# Swapping interface residues in an antibody Fv against a KaiB domain protein

## The starting pose

The starting design was an antibody Fv that sat along an exposed strand of a bacterial KaiB domain-containing protein, held mostly by its VH loops.

Target sequence: MSKKPRDKTATYDRALAKADAQVYVLRLCISGMTPRSRAALVNLKKICETYLKGQYQLEVIDLYQQPGLAAKHQILATPTLLKTVPPPLRRLIGDLSDTTGSLRRLGVSVETKAT

Starting Fv: VH: EVQLVQSGPELKKPGASVKVSCKASGYPIGFTAINWVRQAPGQGLEWMGWIFKLMDETTYADDFKGRFVFSLDTSVSTAYLQISSLKAEDTAVYYCERHINWDNWGQGTLVTVSS VL: DIQVTQSPSSLSASVGDRVTITCITSTDVGTALNWYQQKPGKVPKLLISGASTLQPGVPSRFSGSGSGTDFTLTISSLQPEDVATYYCLQNTNRLLTFGQGTKVEIK

The predicted pose of the binder on its target:
């Protein structure tokens, strides 16, 4: 019969607390509000409010209105979700319709948020 | 070039209402959060909350739930702070500020509440 | 809510002095802490983002350090134009908190 070690529990709880404190810096780059970009935004809202509530900073960049930002952020297609924090940098191209895949690529732990 | 230009100073009596405007240029105003920050005379900066129109999110800091209402009209690229039932302690400069970078502040709007 | 305690509330120093301002957060915020300068009658100006990243156009005598809960803004050699109130801001969650401010004056 195994005893629950205090040190292991405290280490696990600190890891969960750090995950809950992690802030994500996200930029959704679009070229006008096309149907695919609108779908990406809808899916991004769902991800942020379901899995990252209180843990994100977000802006949407319309490359038609701020065209220099395409080169600055190395955006080759739209819509593209750019995550700069936490490292590493990730670019998720497309409409983010695969929620589980998107969370995995963003490095978001599903077990602590969604169960 | 992103700019936030606020409405001019207001002199009000207790019990009145005021609406401060914050007009954005250089980006689509609803595509980032707009923060509101208060500074009473001789006092420090207080975060009041934010509005993020595209995400349909409005958050108020605890001390600002009730009489303070944020709104945003994309057709005129303007965010608004409305304060109802004005009190003498509402006398302050009110700033709008563009999230995510925290490097674009409006010039501030002085609201003076005096009988 | 994350509390931010800034110290000292005010200080007076001579030109050329090293000045240190401290912010302590009630919880671990990683490096999600900014520093601002506000001169009398002016809007706040961002000096340091992400605890240590100096903003363009900010003199190199300003530096930021720290992570977790303990953060420091340093002015290596105080200049007359540095008379201002300095604020830290934690920006780790949707609910943000300014420090109380540190008023810096020249003797």
């Amino acid at each position: 019969m195994s005893k629950k070690p205090r040190d292991k529990t405290a280490t696990y709880d600190r890891a969960l607390a750090k995950a809950d404190a992690q802030v994500y810096v996200l930029r959704l780059c679009i070229s006008g509000m096309t149907p695919r970009s609108r779908a990406a935004l809808v899916n991004l809202k769902k991800i942020c409010e379901t899995y990252l509530k209180g843990q994100y900073q977000l802006e949407v960049i319309d490359l038609y209105q701020q065209p220099g930002l395409a080169a600055k952020h190395q955006i080759l297609a739209t819509p593209t979700l750019l995550k700069t924090v936490p490292p590493p940098l990730r670019r998720l191209i497309g409409d983010l319709s695969d929620t589980t895949g998107s969370l995995r690529r963003l490095g978001v732990s599903v077990e602590t948020k969604a169960t | 070039e992103v700019q936030l230009v606020q409405s001019g100073p207001e002199l009000k009596k207790p019990g009145a209402s005021v609406k401060v405007s914050c007009k954005a240029s250089g980006y689509p105003i609803g595509f980032t959060a707009i923060n509101w920050v208060r500074q009473a005379p001789g006092q420090g900066l207080e975060w009041m909350g934010w509005i993020f129109k595209l995400m349909d999110e409005t958050t108020y800091a605890d001390d600002f739930k009730g009489r303070f209402v944020f709104s945003l009209d994309t057709s005129v690229s303007t965010a608004y702070l409305q304060i109802s039932s004005l009190k003498a302690e509402d006398t302050a400069v009110y700033y709008c500020e563009r999230h995510i970078n925290w490097d674009n502040w409006g010039q501030g709007t002085l609201v003076t509440v005096s009988s | 809510d994350i509390q931010v305690t800034q110290s000292p509330s005010s200080l007076s120093a001579s030109v050329g002095d090293r000045v240190t301002i401290t912010c302590i957060t009630s919880t671990d915020v990683g490096t999600a802490l900014n520093w601002y300068q506000q001169k009398p009658g002016k809007v706040p100006k961002l000096l340091i983002s992400g605890a240590s990243t100096l903003q363009p156009g900010v003199p190199s005598r300003f530096s930021g350090s720290g992570s977790g809960t303990d953060f420091t803004l340093t002015i290596s050699s105080l200049q007359p134009e540095d008379v201002a109130t300095y604020y830290c801001l934690q920006n780790t969650n949707r609910l943000l908190t300014f420090g109380q401010g540190t008023k810096v004056e020249i003797k």

Every structure here, and every gain, loss or tie, was computed rather than measured. Numbering runs sequentially along each chain. Binder residues carry VH or VL, and unprefixed residues belong to the target.

VH Phe31 paired backbone to backbone with Val60, while VH Ile100 lay across Val25, Gln57, Leu58 and Glu59. VH Arg98 formed a salt bridge with Glu59, CDR-H2 reached the helix bearing Leu41 and Lys45, and CDR-L3 met Gly54 and Gln57. Each round was built on the best design so far, called the template.

## CDR-H1 and its neighbours

Round 1 was VH Tyr27→Arg + VH Phe31→Trp + VH Thr32→Val + VL Arg94→Lys. VH Tyr27 had grazed Gln65 and Gln66, and the others had rested on Val60, Glu59 and Gly54, respectively. Per the model, binding moved sharply downward, so the template stayed. No reliable pose emerged to show which swap was responsible.

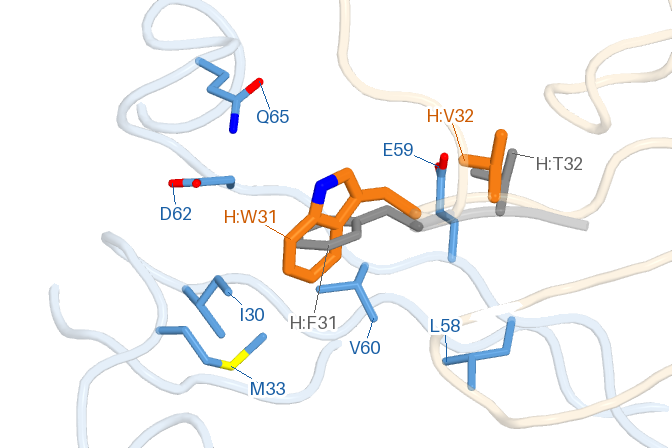
VH Phe31→Trp + VH Thr32→Val overlaid on the template's pose near Glu59 and Val60, with old side chains gray, new ones orange and target residues blue. Only one of the repeated predictions is pictured each time, with dashes for its possible hydrogen bonds; the text goes by what most predictions agree on, which may be fewer bonds.

Round 2, VH Phe31→Tyr + VH Phe52→Trp, changed the rings lying on Val60 and Leu58. The predicted verdict was a large loss, and the Fv could not be placed with confidence. A bulky indole may have crowded Leu58, though that swap was never tested alone.

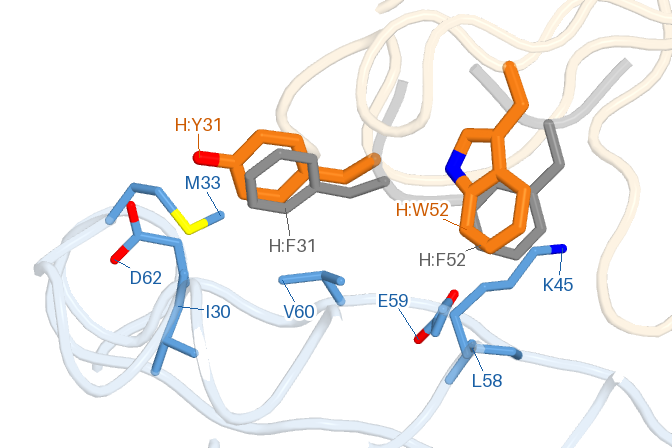
VH Phe31→Tyr + VH Phe52→Trp beside Leu58 and Val60.

Round 3 was VH Tyr27→Val + VH Asn101→Val. The tyrosine had brushed Gln65 and Gln66, and the asparagine had hydrogen-bonded to Arg27. The pair seemed to hurt predicted binding. Both valines made only glancing contact, and although VH Phe31 picked up Met33, losing the bond to Arg27 plausibly cost more.

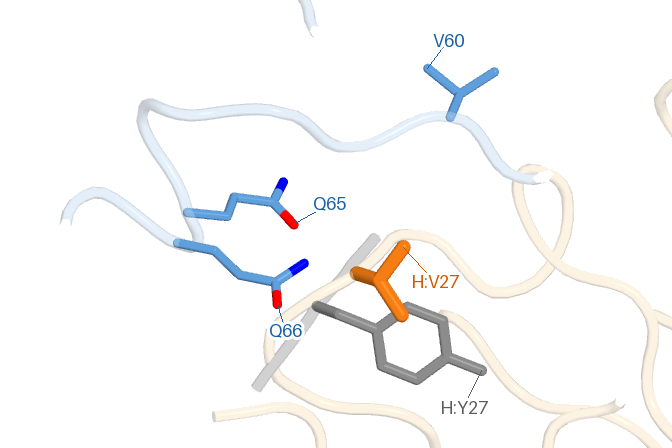
VH Tyr27→Val near Val60, Gln65 and Gln66.

Round 4 tried VH Tyr27→Trp + VH Thr32→Ser, replacing that same tyrosine and the threonine against Glu59. Binding dropped, per the model. The tryptophan settled on Gln66, the serine hydrogen-bonded to Glu59, and VH Phe31 and VH Leu54 reached Met33, while VH Met55 left Tyr56. These mostly added contacts did not explain the drop.

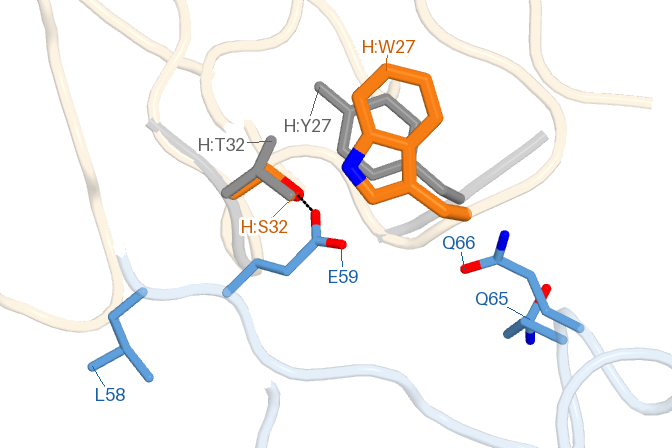
VH Tyr27→Trp + VH Thr32→Ser with Glu59, Gln65 and Gln66.

Round 5 was VH Pro28→Glu + VH Leu54→Ile. The proline had leaned on Gln65, while the leucine had touched Leu41 and Val60 and bonded to Lys45 through its backbone. Modelled binding moved far below the template's, with no dependable pose. Isoleucine branches closer to the backbone and may have fitted poorly between helix and strand.

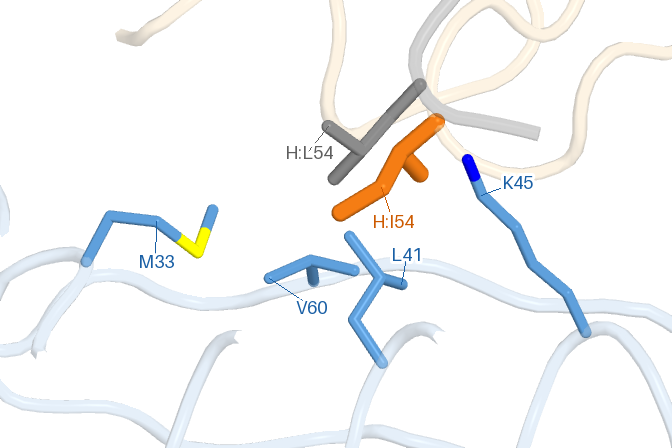
VH Leu54→Ile overlaid on the template's pose by Leu41, Lys45 and Val60.

Round 6, VH Phe31→Leu + VL Thr92→Ser, replaced the ring on Val60 and a threonine skimming Ala21, Val23 and Gly54. The computed verdict was a heavy loss. There was no trustworthy pose to inspect, but the missing ring seemed the likelier cause, since the threonine had made so little contact.

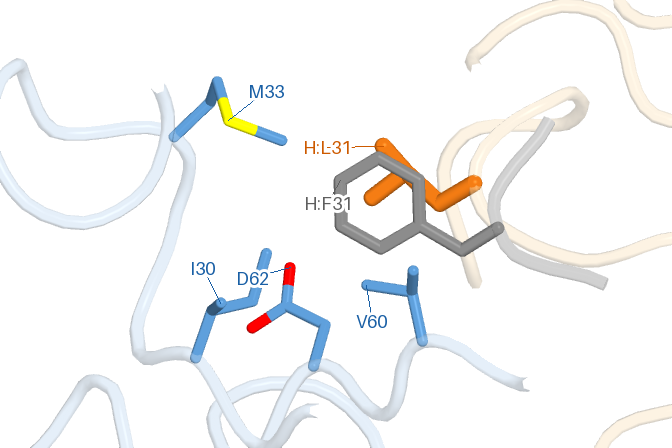
VH Phe31→Leu beside Ile30, Met33 and Val60.

## The VH loops along the target strand

Round 7 was VH Phe31→Arg + VH Arg98→Gly, at the Val60 contact and the salt bridge to Glu59. This seemed to hurt predicted binding badly, and the pose became uncertain. Putting a charge on a hydrophobic patch and removing the partner of Glu59 could each have contributed.

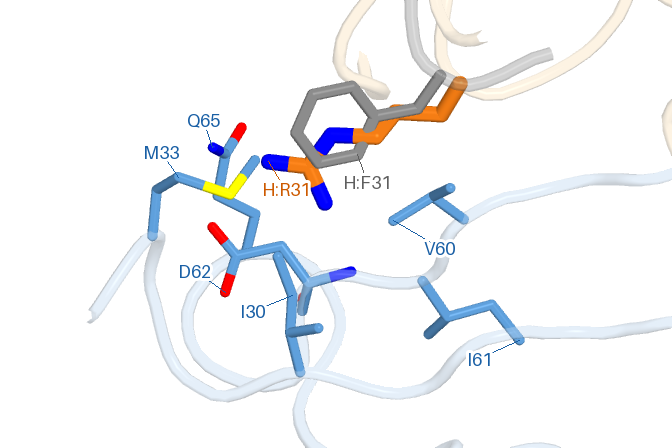
VH Phe31→Arg overlaid on the template's pose near Ile30, Met33 and Val60.

Round 8 tried VH Ile100→His + VL Thr92→Phe. The isoleucine had covered Val25 and Gln57 through Glu59, while the threonine had just reached Ala21, Val23 and Gly54. Binding fell, per the model. The Fv docked differently, with the histidine on Tyr64 and the phenylalanine on Gly68, suggesting that the original site did not readily accommodate the pair.

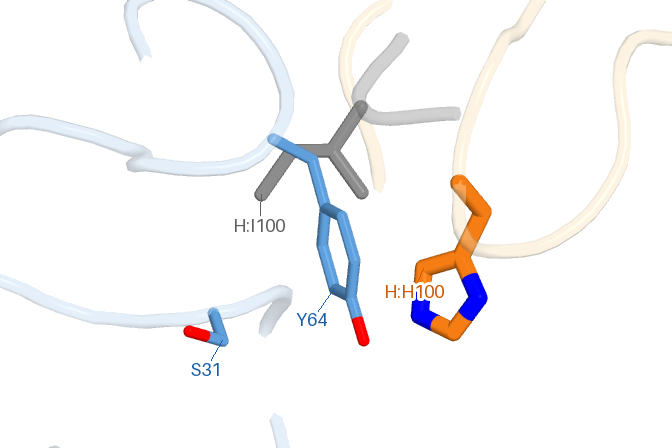
VH Ile100→His near Ser31 and Tyr64, with the template overlaid on the new pose.

Round 9, VH Phe31→Val + VH Leu54→Ile, changed residues that had both pressed against Val60. In the model, binding moved steeply downward and no convincing pose remained. Each position now held a β-branched side chain, which may have spoiled the fit around Val60.

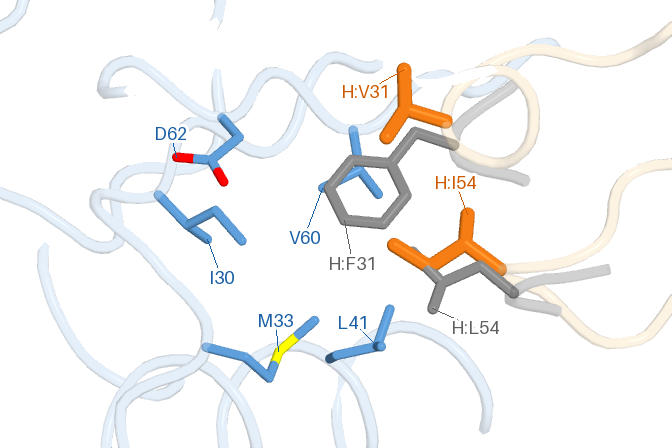
VH Phe31→Val + VH Leu54→Ile overlaid on the template's pose around Met33, Leu41 and Val60.

Round 10 was VH Gly26→Pro + VH Leu54→Arg. The glycine had faint contact with Gln66, and the leucine had nestled against Leu41 and Val60. The predicted verdict was a large loss, leaving the starting design as the template. Without a credible pose the cause stayed open: arginine may have been unwelcome among hydrophobic neighbours, or proline may have strained CDR-H1.

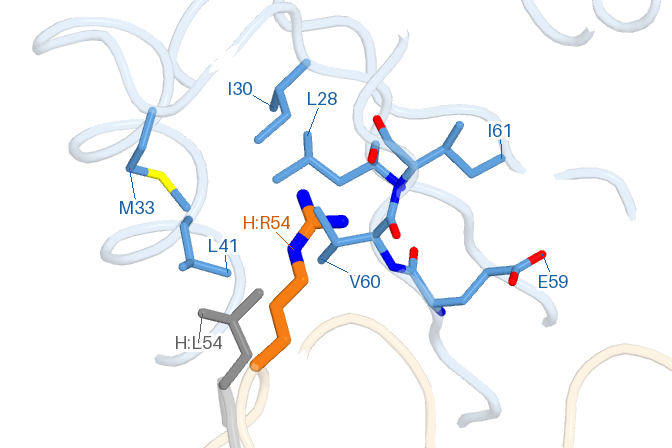
VH Leu54→Arg overlaid on the template's pose by Met33, Leu41 and Val60.

## The VL loops and CDR-H1

Round 11 was VH Phe31→Tyr + VL Gly30→Asn. The phenylalanine had sat on Val60, while the glycine had no lasting target contact. The pair seemed to help predicted binding and became the template. The tyrosine kept both the packing and the backbone bond with Val60. VL Asn30 lay against Ala21 and hydrogen-bonded to Gln22 and the backbone of Lys18, a new foothold that may explain the gain, though neither swap was isolated. The tolerance for tyrosine also pointed back to VH Trp52 as the likelier problem in round 2.

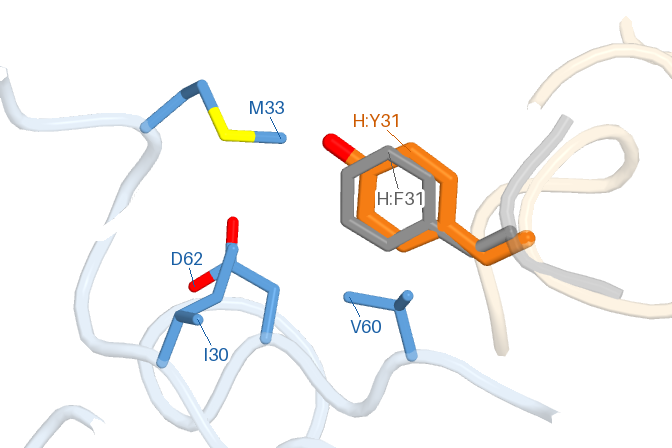
VH Phe31→Tyr beside Ile30, Met33 and Val60.

Round 12 tried VH Tyr31→Trp + VH Asn101→Asp + VL Thr92→Asn + VL Asn93→Val. VH Tyr31 had held Val60, VH Asn101 had only brushed Arg27 in this template, and VL Thr92 had grazed Ala21 and Val23. VL Asn93 had hydrogen-bonded to the backbones of Gly54 and Tyr56. Binding dropped sharply, per the model, and the swaps were discarded.

The tryptophan added Ile30 and Met33, the valine spread over Val23 and Gly54 through Gln57, and VL Asn92 stayed peripheral. The aspartate formed a salt bridge with Arg27 but also sat close to Glu59, while VL Asn30 lost Lys18 and Ala21. Repulsion between the acids and the weakened VL foothold may have outweighed the extra packing.

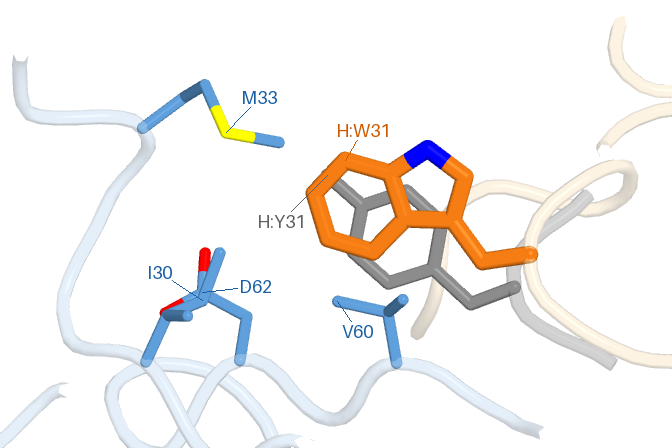
VH Tyr31→Trp with Ile30, Met33 and Val60.

Round 13 was VH Pro28→Thr + VL Asn93→Pro, replacing the proline against Gln65 and the asparagine bonded to Gly54 and Tyr56. Per the model, binding moved upward, and this became the template. The threonine hydrogen-bonded to Gln65 through both backbone and side chain, and the new proline fitted against Val23, Gly54, Gln55 and Tyr56. Elsewhere, VH Tyr31 gained Met33, VH Thr32 bonded to Glu59 and VH Leu54 leaned on Lys45, while VH Met55 slipped off Tyr56 and Leu58. A polar partner for the glutamine and a compact ring against the Gly54 loop could both have helped.

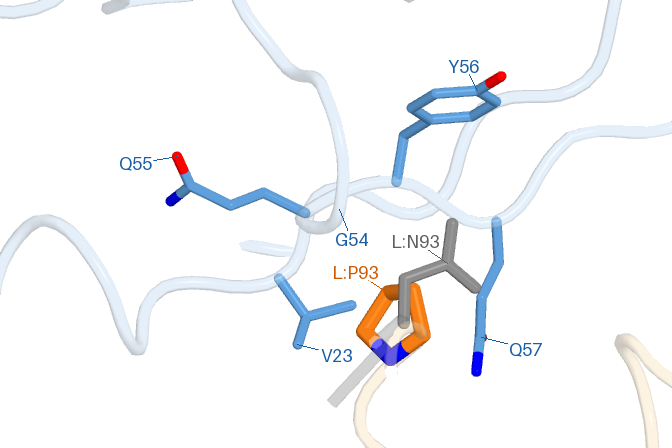
VL Asn93→Pro against Val23, Gly54, Gln55 and Tyr56.

Round 14 was VH Tyr31→Trp + VH Thr32→Ser. The tyrosine had covered Ile30, Met33 and Val60, and the threonine had hydrogen-bonded to Glu59. The computed verdict was neutral, so the template stayed. The replacements reproduced those contacts, although VH Thr28 lost its backbone bond to Gln65. An aromatic ring followed by a small hydroxyl residue apparently served in either form.

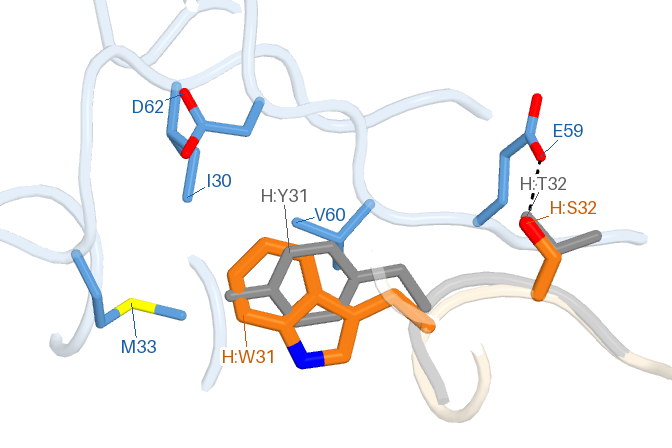
VH Tyr31→Trp + VH Thr32→Ser beside Ile30, Met33, Glu59 and Val60.

## Around Glu59 and Glu49

Round 15, VH Arg98→Ser + VH Ile100→Arg, replaced the salt-bridge partner of Glu59 and the isoleucine spanning Val25, Arg27 and Gln57 through Glu59. It seemed to hurt modelled binding severely. The new arginine took over the salt bridge and bonded to Gln66, but the serine made no stable contact and VH Thr32 lost its bond to Glu59. Relocating the charge probably could not make up for the isoleucine's broad packing.

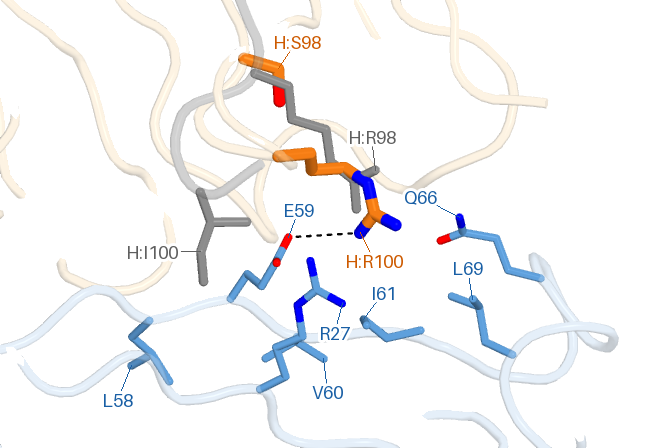
VH Arg98→Ser + VH Ile100→Arg near Arg27, Glu59 and Gln66.

Round 16 tried VH Thr32→Ser + VH Ala33→Pro + VH Glu57→Lys + VH His99→Gly. The threonine had bonded to Glu59 and the histidine had grazed Gln57. The other two had no persistent contact, though VH Glu57 had sat near the like-charged Glu49 in the starting design. Binding rose, per the model, and all four swaps entered the template.

VH Lys57 formed a salt bridge with Glu49 and a hydrogen bond to Tyr56, and VH Met55 regained Tyr56 and Leu58. The serine kept the Glu59 bond, while the proline and glycine lightly met Leu58 and Glu59, respectively. The charge reversal offered the clearest chemical explanation, but its share could not be separated from changes in loop shape.

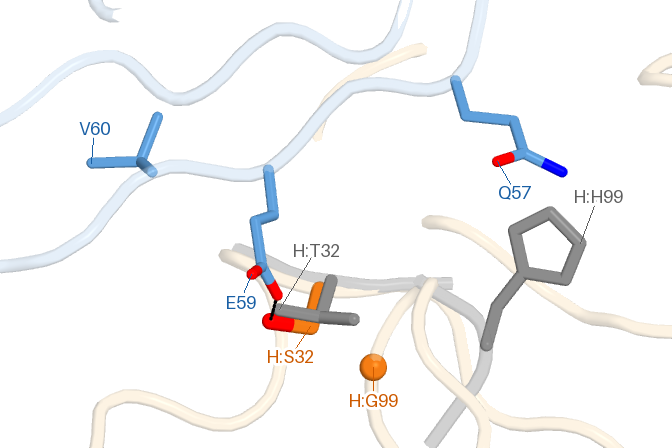
VH Thr32→Ser + VH His99→Gly by Gln57, Glu59 and Val60.

Round 17 was VH Thr28→Phe + VH Ser32→Tyr, at the residues hydrogen-bonded to Gln65 and Glu59. Predicted binding moved far downward relative to the template, with no reliable pose. Large rings probably could not make those close polar contacts in the space available.

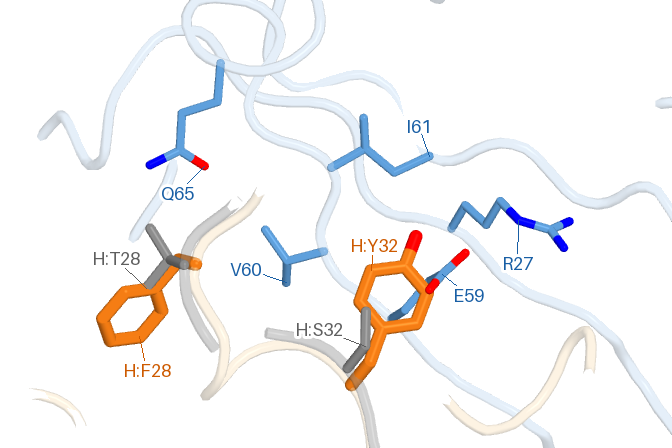
VH Thr28→Phe + VH Ser32→Tyr overlaid on the template's pose near Glu59 and Gln65.

## The whole interface

The best design came from round 16 and was predicted to bind far better than the start. It carried VH Pro28→Thr + VH Phe31→Tyr + VH Thr32→Ser + VH Ala33→Pro + VH Glu57→Lys + VH His99→Gly + VL Gly30→Asn + VL Asn93→Pro, and its interface was modelled with confidence.

Final Fv: VH: EVQLVQSGPELKKPGASVKVSCKASGYTIGYSPINWVRQAPGQGLEWMGWIFKLMDKTTYADDFKGRFVFSLDTSVSTAYLQISSLKAEDTAVYYCERGINWDNWGQGTLVTVSS VL: DIQVTQSPSSLSASVGDRVTITCITSTDVNTALNWYQQKPGKVPKLLISGASTLQPGVPSRFSGSGSGTDFTLTISSLQPEDVATYYCLQNTPRLLTFGQGTKVEIK

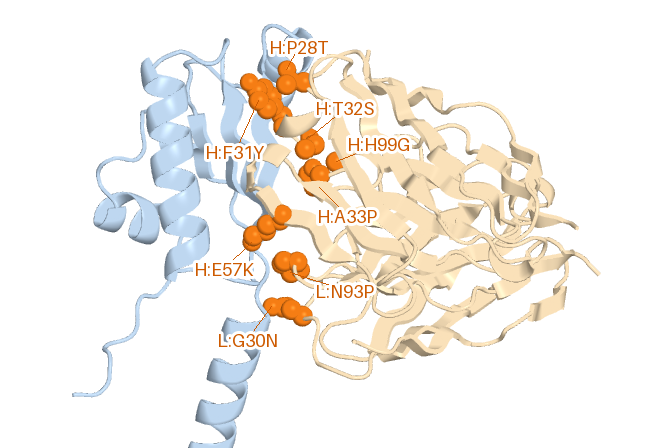
The final complex, with the target pale blue, the binder pale orange and side chains that differ from the start as orange spheres.

The predictions favored preserving the grip on the strand from Gln57 to Val60. That meant an aromatic at VH 31 over Ile30, Met33 and Val60, phenylalanine at VH 52 on Leu58, leucine at VH 54 between Leu41 and Val60, and isoleucine at VH 100 across the strand. Glu59 was best served by VH Arg98 together with serine or threonine at VH 32, and Arg27 by a neutral, polar asparagine at VH 101.

Around that core, they favored threonine at VH 28 for Gln65, lysine at VH 57 for Glu49, asparagine at VL 30 for Ala21 and Gln22, and proline at VL 93 against the Gly54 loop.

Because swaps always came in groups, these preferences are inferences, as are the things to avoid: non-aromatic residues at VH 31, isoleucine or arginine at VH 54, replacing VH Arg98 or VH Ile100, an acid beside Glu59, a larger ring at VH 52, and bulky aromatics at VH 28 and VH 32.